# Mutating a minibinder against a DUF4142 domain-containing protein

The target is a DUF4142 domain-containing protein from the Telluria group.

Target sequence: MKMKFCGAVLALVTATASYAQSVNKGDQQILKELAQANMAEVAAGEIALQKSESADVKKFAQQMVDDHTKGLQAVQNVARAKNVTLPMEPDARHKQMAEHLNTLSGAAFDKAYLADAGVKDHKAAHAKVAEAQKKATDPDVKALAAELQPTIDKHLQTVQGLASGKQ

Starting binder: MDSAEAVFYKAIKEALEKGEKLSKKVIEKAFRKGLRKARKQGSEKQLIELFVAYMKANYALKLMRNDPLKAVEEQLKAARKRARQ

Structure prediction before any mutation:
Amino acid sequence: MKMKFCGAVLALVTATASYAQSVNKGDQQILKELAQANMAEVAAGEIALQKSESADVKKFAQQMVDDHTKGLQAVQNVARAKNVTLPMEPDARHKQMAEHLNTLSGAAFDKAYLADAGVKDHKAAHAKVAEAQKKATDPDVKALAAELQPTIDKHLQTVQGLASGKQ
Amino acid sequence: MDSAEAVFYKAIKEALEKGEKLSKKVIEKAFRKGLRKARKQGSEKQLIELFVAYMKANYALKLMRNDPLKAVEEQLKAARKRARQ
């Protein structure tokens, strides 16, 4: 009888302790921006899977959907532990990018996708995770930025080759 | 047995098959079903997967406008594949 109550009390205390780990506004902004960047890449990749006729572009797009969904899961895990509510949609720039991509087809689509969601966004993400590793004060937010960096760097290297026509 | 993520996508698929539009209302109802599943299982992993699925669905309304049923079916298939691993 007592051991069942001890188990229930321990679980409740653990849940309460999780809600005590908040972060400053700078670290909250880092989490929000990382979430929005990952959401934007998933969205752009989904558009490319529907619209591109290029096997190479579709392969890259599938990698973007898969890896940035995992990235979004990593961000959500930290945000939940820190009691931070993430935005439900990308920022205005990335929503505008997705709308623009939806107006294109054929080679024009492929070129815009690789240039914008590929090269430009991954250069921005590289700079963002580097800055976050320097400026975040919460150790889990720092660790998250460091965890995301190798995948972002690999994506950038891949897409630069694909966009230039050299794989 | 479906994961919370799979329950979420299945609920959206069923609504679309009945002729409902992919709307915030449909997504919210599906999220509540998935949340009940994740809580019943006591699985933090499934809860995280569900939140990500919910975020993807919320911003994907414009992305799914051409063939939202096919898009949701692909997400459900992927969710079931992940649950088997």
């Amino acid at each position: 009888m007592k051991m069942k109550f001890c188990g229930a009390v321990l679980a409740l205390v653990t849940a309460t302790a999780s809600y005590a780990q908040s972060v400053n506004k700078g670290d909250q902004q880092i989490l929000k921006e990382l979430a929005q960047a990952n959401m934007a890449e998933v969205a752009a990749g989904e558009i490319a899977l529907q619209k591109s006729e290029s096997a190479d572009v579709k392969k890259f797009a599938q990698q973007m959907v898969d890896d940035h969904t995992k990235g979004l899961q990593a961000v959500q895990n930290v945000a939940r532990a820190k009691n931070v509510t993430l935005p439900m949609e990308p920022d205005a720039r990335h929503k505008q990018m997705a709308e623009h991509l939806n107006t294109l087809s054929g080679a024009a689509f492929d070129k815009a996708y690789l240039a914008d969601a590929g090269v430009k966004d991954h250069k921005a993400a590289h700079a963002k995770v580097a800055e976050a590793q320097k400026k975040a004060t919460d150790p889990d937010v720092k660790a998250l930025a460091a965890e995301l960096q190798p995948t972002i760097d690999k994506h950038l290297q891949t897409v630069q080759g694909l966009a230039s026509g050299k794989q | 047995m479906d994961s919370a993520e799979a329950v979420f996508y299945k609920a959206i698929k069923e609504a679309l098959e009945k002729g409902e539009k992919l709307s915030k209302k449909v997504i919210e109802k599906a999220f509540r079903k998935g949340l009940r599943k994740a809580r019943k299982q006591g699985s933090e992993k499934q809860l995280i997967e569900l939140f990500v699925a919910y975020m993807k669905a919320n911003y994907a309304l414009k992305l799914m406008r051409n063939d939202p049923l096919k898009a949701v079916e692909e997400q459900l298939k992927a969710a079931r594949k992940r649950a088997r691993q």

All structures here are computed rather than measured, so every effect on binding is a prediction.

1. K62G is predicted to bind worse than the reference, the best design so far, which here is the starting binder. Neither lysine nor glycine at this helix 3 position holds a steady target contact. The contacts say little about the loss, though glycine may destabilize the helix.

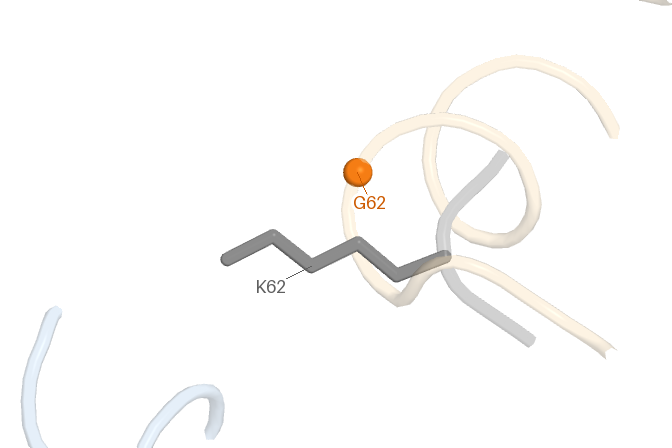
K62G, with the old binder overlaid on the new pose, the old side chain gray and the new residue orange; target residues, blue in close-ups, are too distant to appear. In every panel, a dashed line is a polar contact in that particular model; some don't hold up in repeat predictions, and the text doesn't count them.

2. Y59F makes the modelled binder less sticky toward the target. The helix 3 tyrosine rests against target M39, A43, E89 and P90. Phenylalanine trades E89 for A40 and the pose shifts, suggesting that the hydroxyl helps seat the ring.

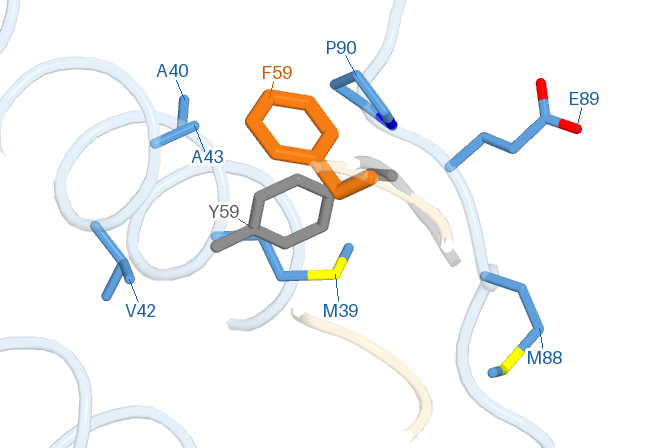
Y59F among target M39, A40, A43, E89 and P90.

3. The Y59K candidate is expected to bind far more weakly than the reference. No reliable pose emerges. A flexible, charged lysine is probably a poor substitute for a ring lying between the target's M39 and P90.

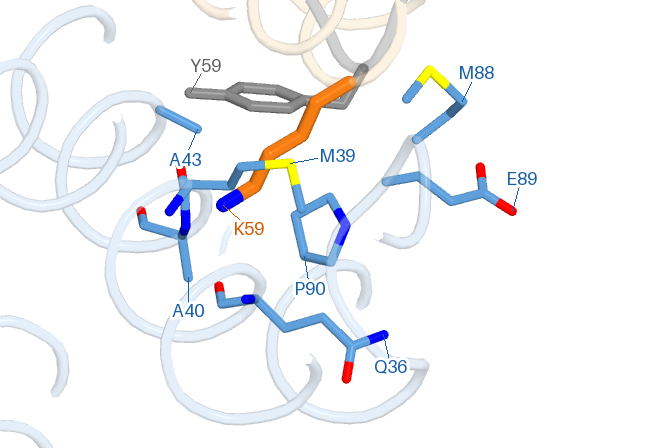
Y59K overlaid on the earlier pose, near target M39, A43, E89 and P90.

4. With N58V, predicted binding is severely impaired. The helix 3 asparagine only grazes target M88, yet the valine candidate cannot be placed with confidence. So light a contact hardly explains this; a β-branched side chain may fit the helix poorly here.

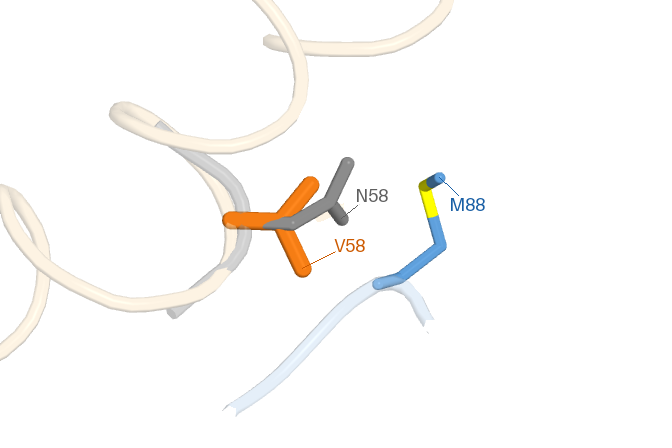
N58V overlaid on the earlier pose, beside target M88.

5. For Q75E, the computed verdict is a loss. The helix 4 glutamine hydrogen-bonds to target E46, whereas glutamate sets one negative charge beside another. Binder K56 gains a salt bridge to E46, apparently too little to offset the repulsion.

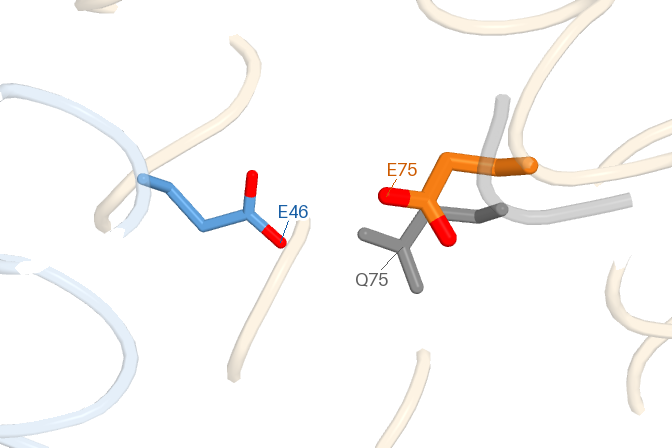
Q75E beside target E46.

6. E44Y+Q75M comes out far worse than the reference in the predictions. It removes both the salt bridge from binder E44, on helix 3, to target R80 and the glutamine that bonds to target E46. No trustworthy pose remains, and the two effects cannot be separated.

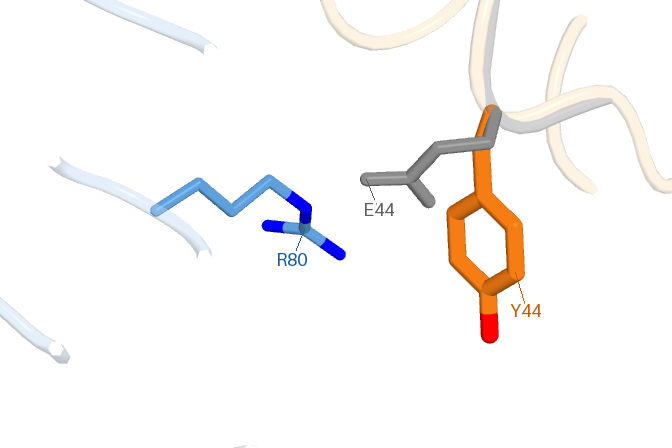
E44Y overlaid on the earlier pose, beside target R80.

7. The binder bearing N58M is modelled to engage less tightly than the reference. It adopts a different pose, with methionine brushing target A98, E99 and N102, whereas asparagine skimmed M88. The longer side chain may not fit the original arrangement.

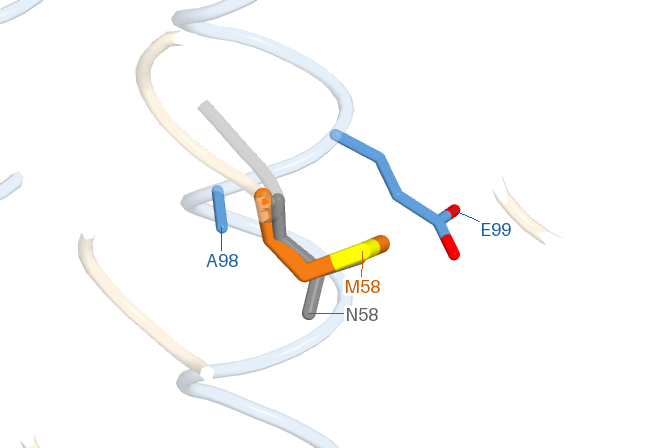
N58M near target A98 and E99, with the old binder overlaid on the new pose.

8. M55Y lowers the predicted affinity. The helix 3 methionine nestles among target L72, L86 and M88. Tyrosine gives up L86, reaches M39 and P87, and hydrogen-bonds to the P87 backbone, while binder L47 and F51 leave target R80. Despite its new contacts, the rigid ring probably suits this nonpolar patch less well than pliable methionine.

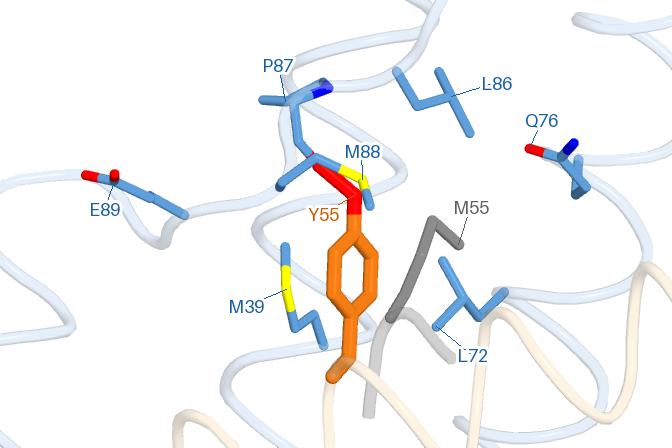
M55Y among target M39, L72, L86, P87 and M88.

9. The E74R candidate is expected to bind far more strongly than the reference. The helix 4 glutamate has no stable target partner, but arginine forms a salt bridge with target E46 and lies against L49. Replacing a like charge near E46 with a bonding partner likely drives the gain. Binder V52 also reaches target Q76, and binder K56 hydrogen-bonds to target T69. Binder F51 leaves R80 here too, so that separation alone is unlikely to explain earlier losses. E74R is carried forward.

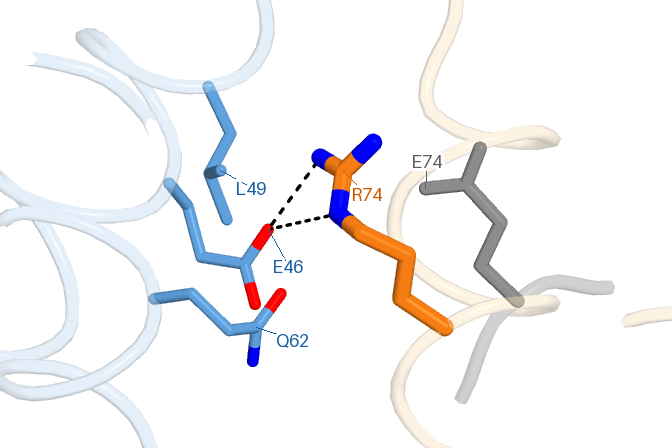
E74R with target E46, L49 and Q62.

10. With Y54S+R74A, computed binding is greatly impaired relative to the new reference. On helix 3, serine scarcely reaches target M88, where tyrosine packed. Alanine gives up target E46 and L49, and the backbone hydrogen bond between binder D67 and target Q50 disappears. Either truncation, or both, could be responsible.

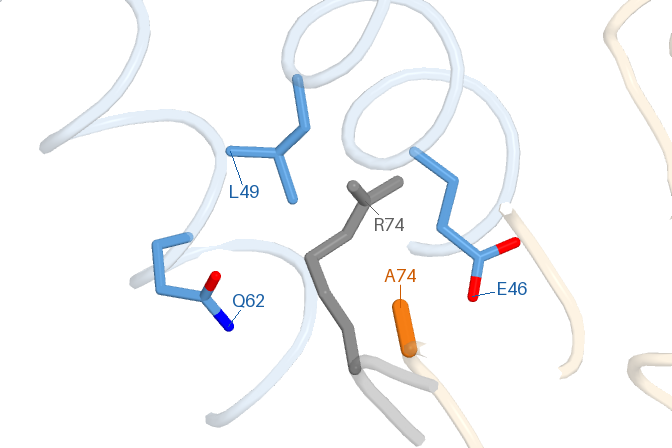
R74A with target E46, L49 and Q62.

11. For L47Y, the prediction is a large loss. The helix 3 leucine leans on target R80, and with tyrosine there is no dependable pose. The ring may be too bulky for this spot, though there are no new contacts to confirm that.

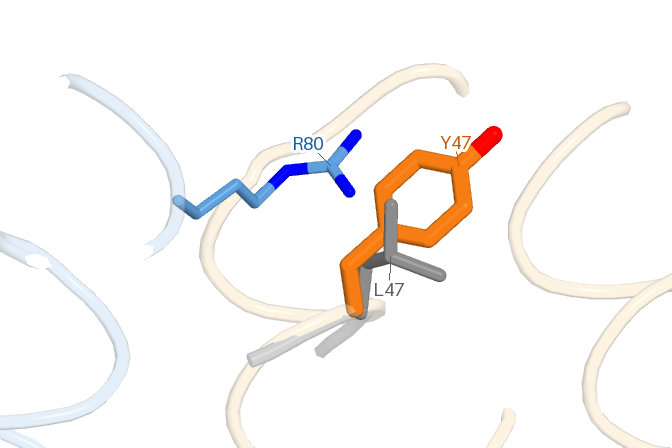
L47Y overlaid on the earlier pose, beside target R80.

12. The binder bearing E44D is predicted to hold the target much less tightly than the reference does. Aspartate keeps the salt bridge to target R80 but loses glutamate's packing against it. Binder I48 moves from R80 to target N77, and binder K62 and L63 come off target P90. Keeping the bridge with a shorter side chain may pull helix 3 out of position.

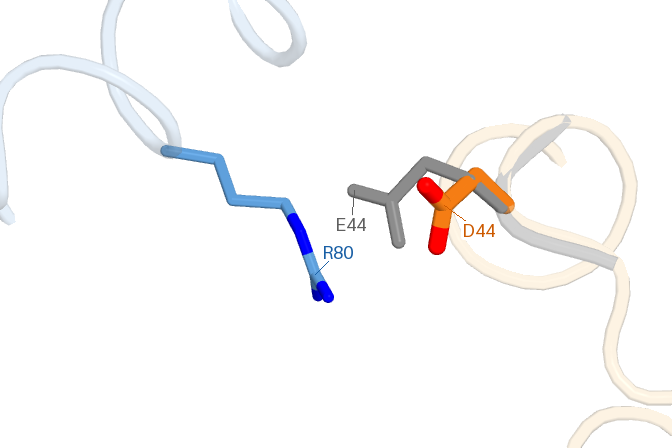
E44D beside target R80.

13. K56L is computed to bind better than the reference. The helix 3 lysine touches target M39, V42 and T69, hydrogen-bonding to the last. Leucine keeps M39 and V42 and exchanges T69 for L72, while binder Y59 gains a hydrogen bond to target Q36. This greasy patch plausibly prefers a hydrocarbon to a partly buried charge. K56L joins E74R in the reference.

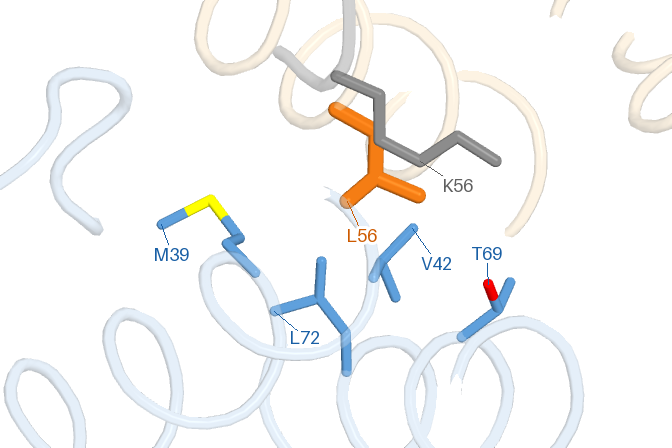
K56L among target M39, V42, T69 and L72.

14. E44D+L63K leaves the modelled binder far less sticky. Aspartate still pairs with target R80. At the end of helix 3, lysine retains the backbone hydrogen bond to target N102 but loses leucine's packing against P90, K95 and A98. Binder Y59 also lets go of target Q36 and A40. Since E44D was already very costly alone, the share due to L63K is unclear.

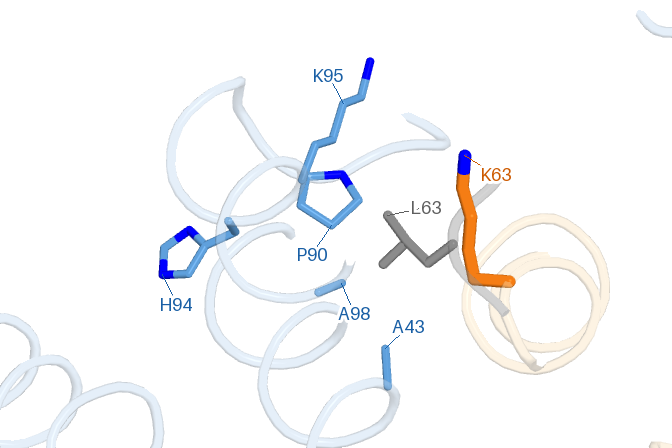
L63K near target P90, H94, K95 and A98.

15. The R74N candidate is expected to bind about on par with the reference. Asparagine replaces the salt bridge to target E46 and the contact with L49 with hydrogen bonds to E46 and Q62, and binder A71 settles against E46. A neutral polar partner therefore seems sufficient here. The reference keeps R74.

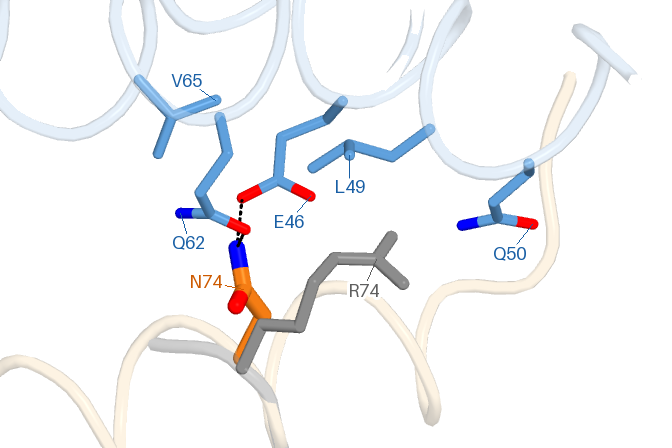
R74N with target E46, L49 and Q62.

16. With L63V+N66G, predicted binding is improved. Valine loses target K95 but keeps P90, A98 and the backbone bond to N102. In the following loop, glycine gives up asparagine's hydrogen bond to target Q50, while binder M64 comes to rest on target I47. A smaller side chain and a more flexible turn may let the loop settle, but neither mutation is tested alone. Both are carried forward.

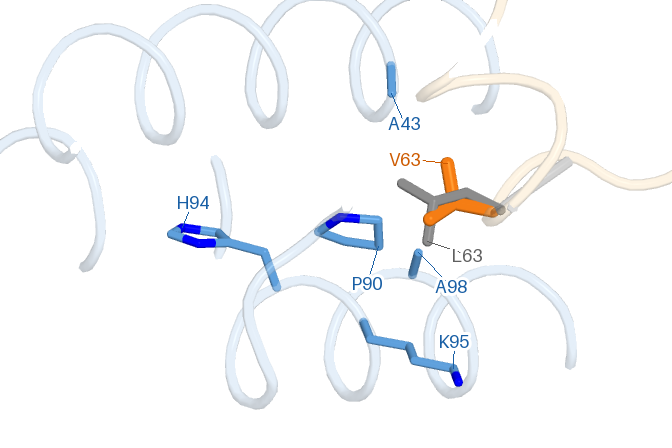
L63V near target P90, H94, K95 and A98.

17. For Y54Q, the computed verdict is roughly neutral. Glutamine lies against target M88 as tyrosine does, so an aromatic ring appears unnecessary. Binder F51 regains target R80, and binder Y59 adds hydrogen bonds to target Q36 and the M88 backbone, without a clear net benefit. The reference keeps Y54.

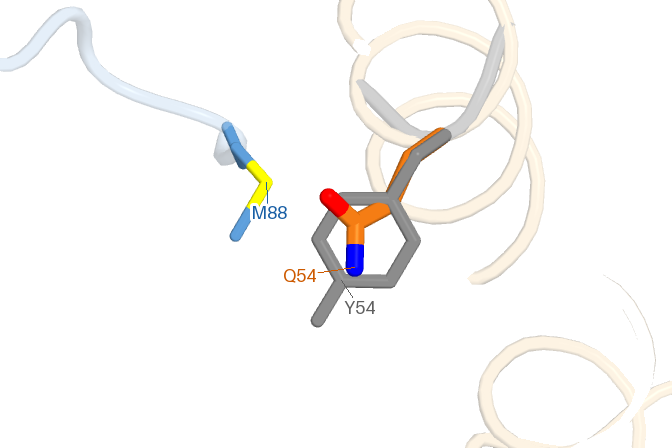
Y54Q beside target M88.

18. The binder bearing Y59D+R82S is predicted to engage far less tightly than the reference, and its placement is uncertain. The tyrosine had covered target M39, A40, A43, E89 and P90, while R82, on binder helix 4, only brushed target T69 and Q73. Given Y59K, exchanging the ring for a charge is the likelier cause, though R82S may contribute.

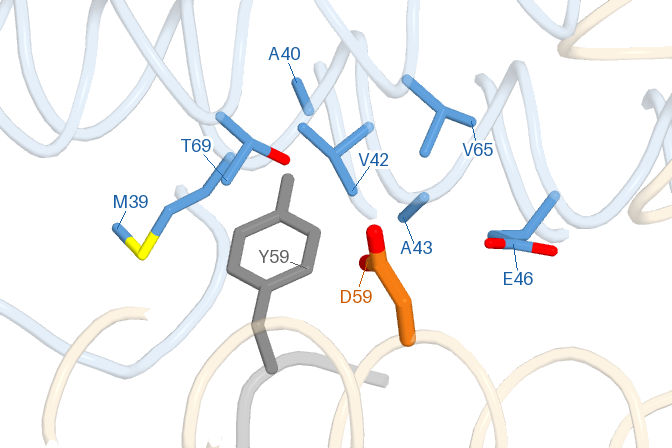
Y59D overlaid on the earlier pose, near target M39, A40, V42, A43 and E46.

The best design overall is candidate 16, which carries K56L+L63V+N66G+E74R. It is predicted to bind far better than the starting binder, and its interface is modelled with confidence.

Final binder: MDSAEAVFYKAIKEALEKGEKLSKKVIEKAFRKGLRKARKQGSEKQLIELFVAYMLANYALKVMRGDPLKAVERQLKAARKRARQ

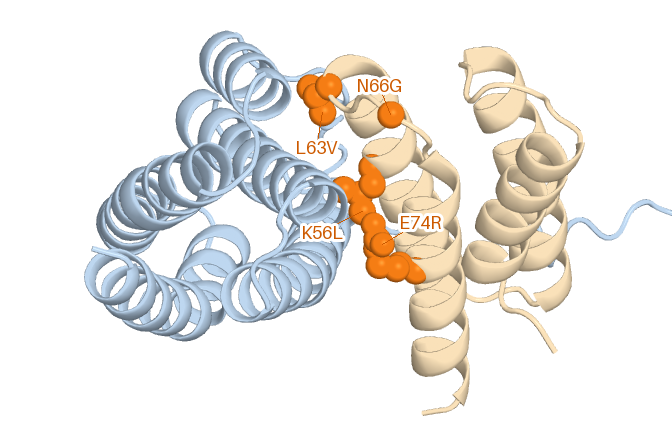
The final complex, with the target pale blue, the binder pale orange and side chains that differ from the start as orange spheres.

The predictions favor a binder whose helix 3 lays a largely nonpolar face on the target. Binder I48, F51 and V52 cover the target's stretch from L72 to R80, and M55 and L56 meet the patch around target M39 and L72, with methionine preferred to tyrosine at 55 and leucine to lysine at 56. Binder position 59 wants tyrosine, spanning target M39 to P90; even phenylalanine falls short. Position 54 accepts tyrosine or glutamine against target M88, and V63 with G66 is favored as a pair where the helix runs into the loop.

Around that core, the models favor polar partners of suitable charge and reach. Target R80 prefers glutamate to the shorter aspartate at binder position 44. Target E46 is well served by binder Q75 together with arginine or asparagine at 74. The changes to avoid in the binder are acidic residues facing E46, a charge at 59, tyrosine at 47, glycine at 62, and valine or methionine in place of N58.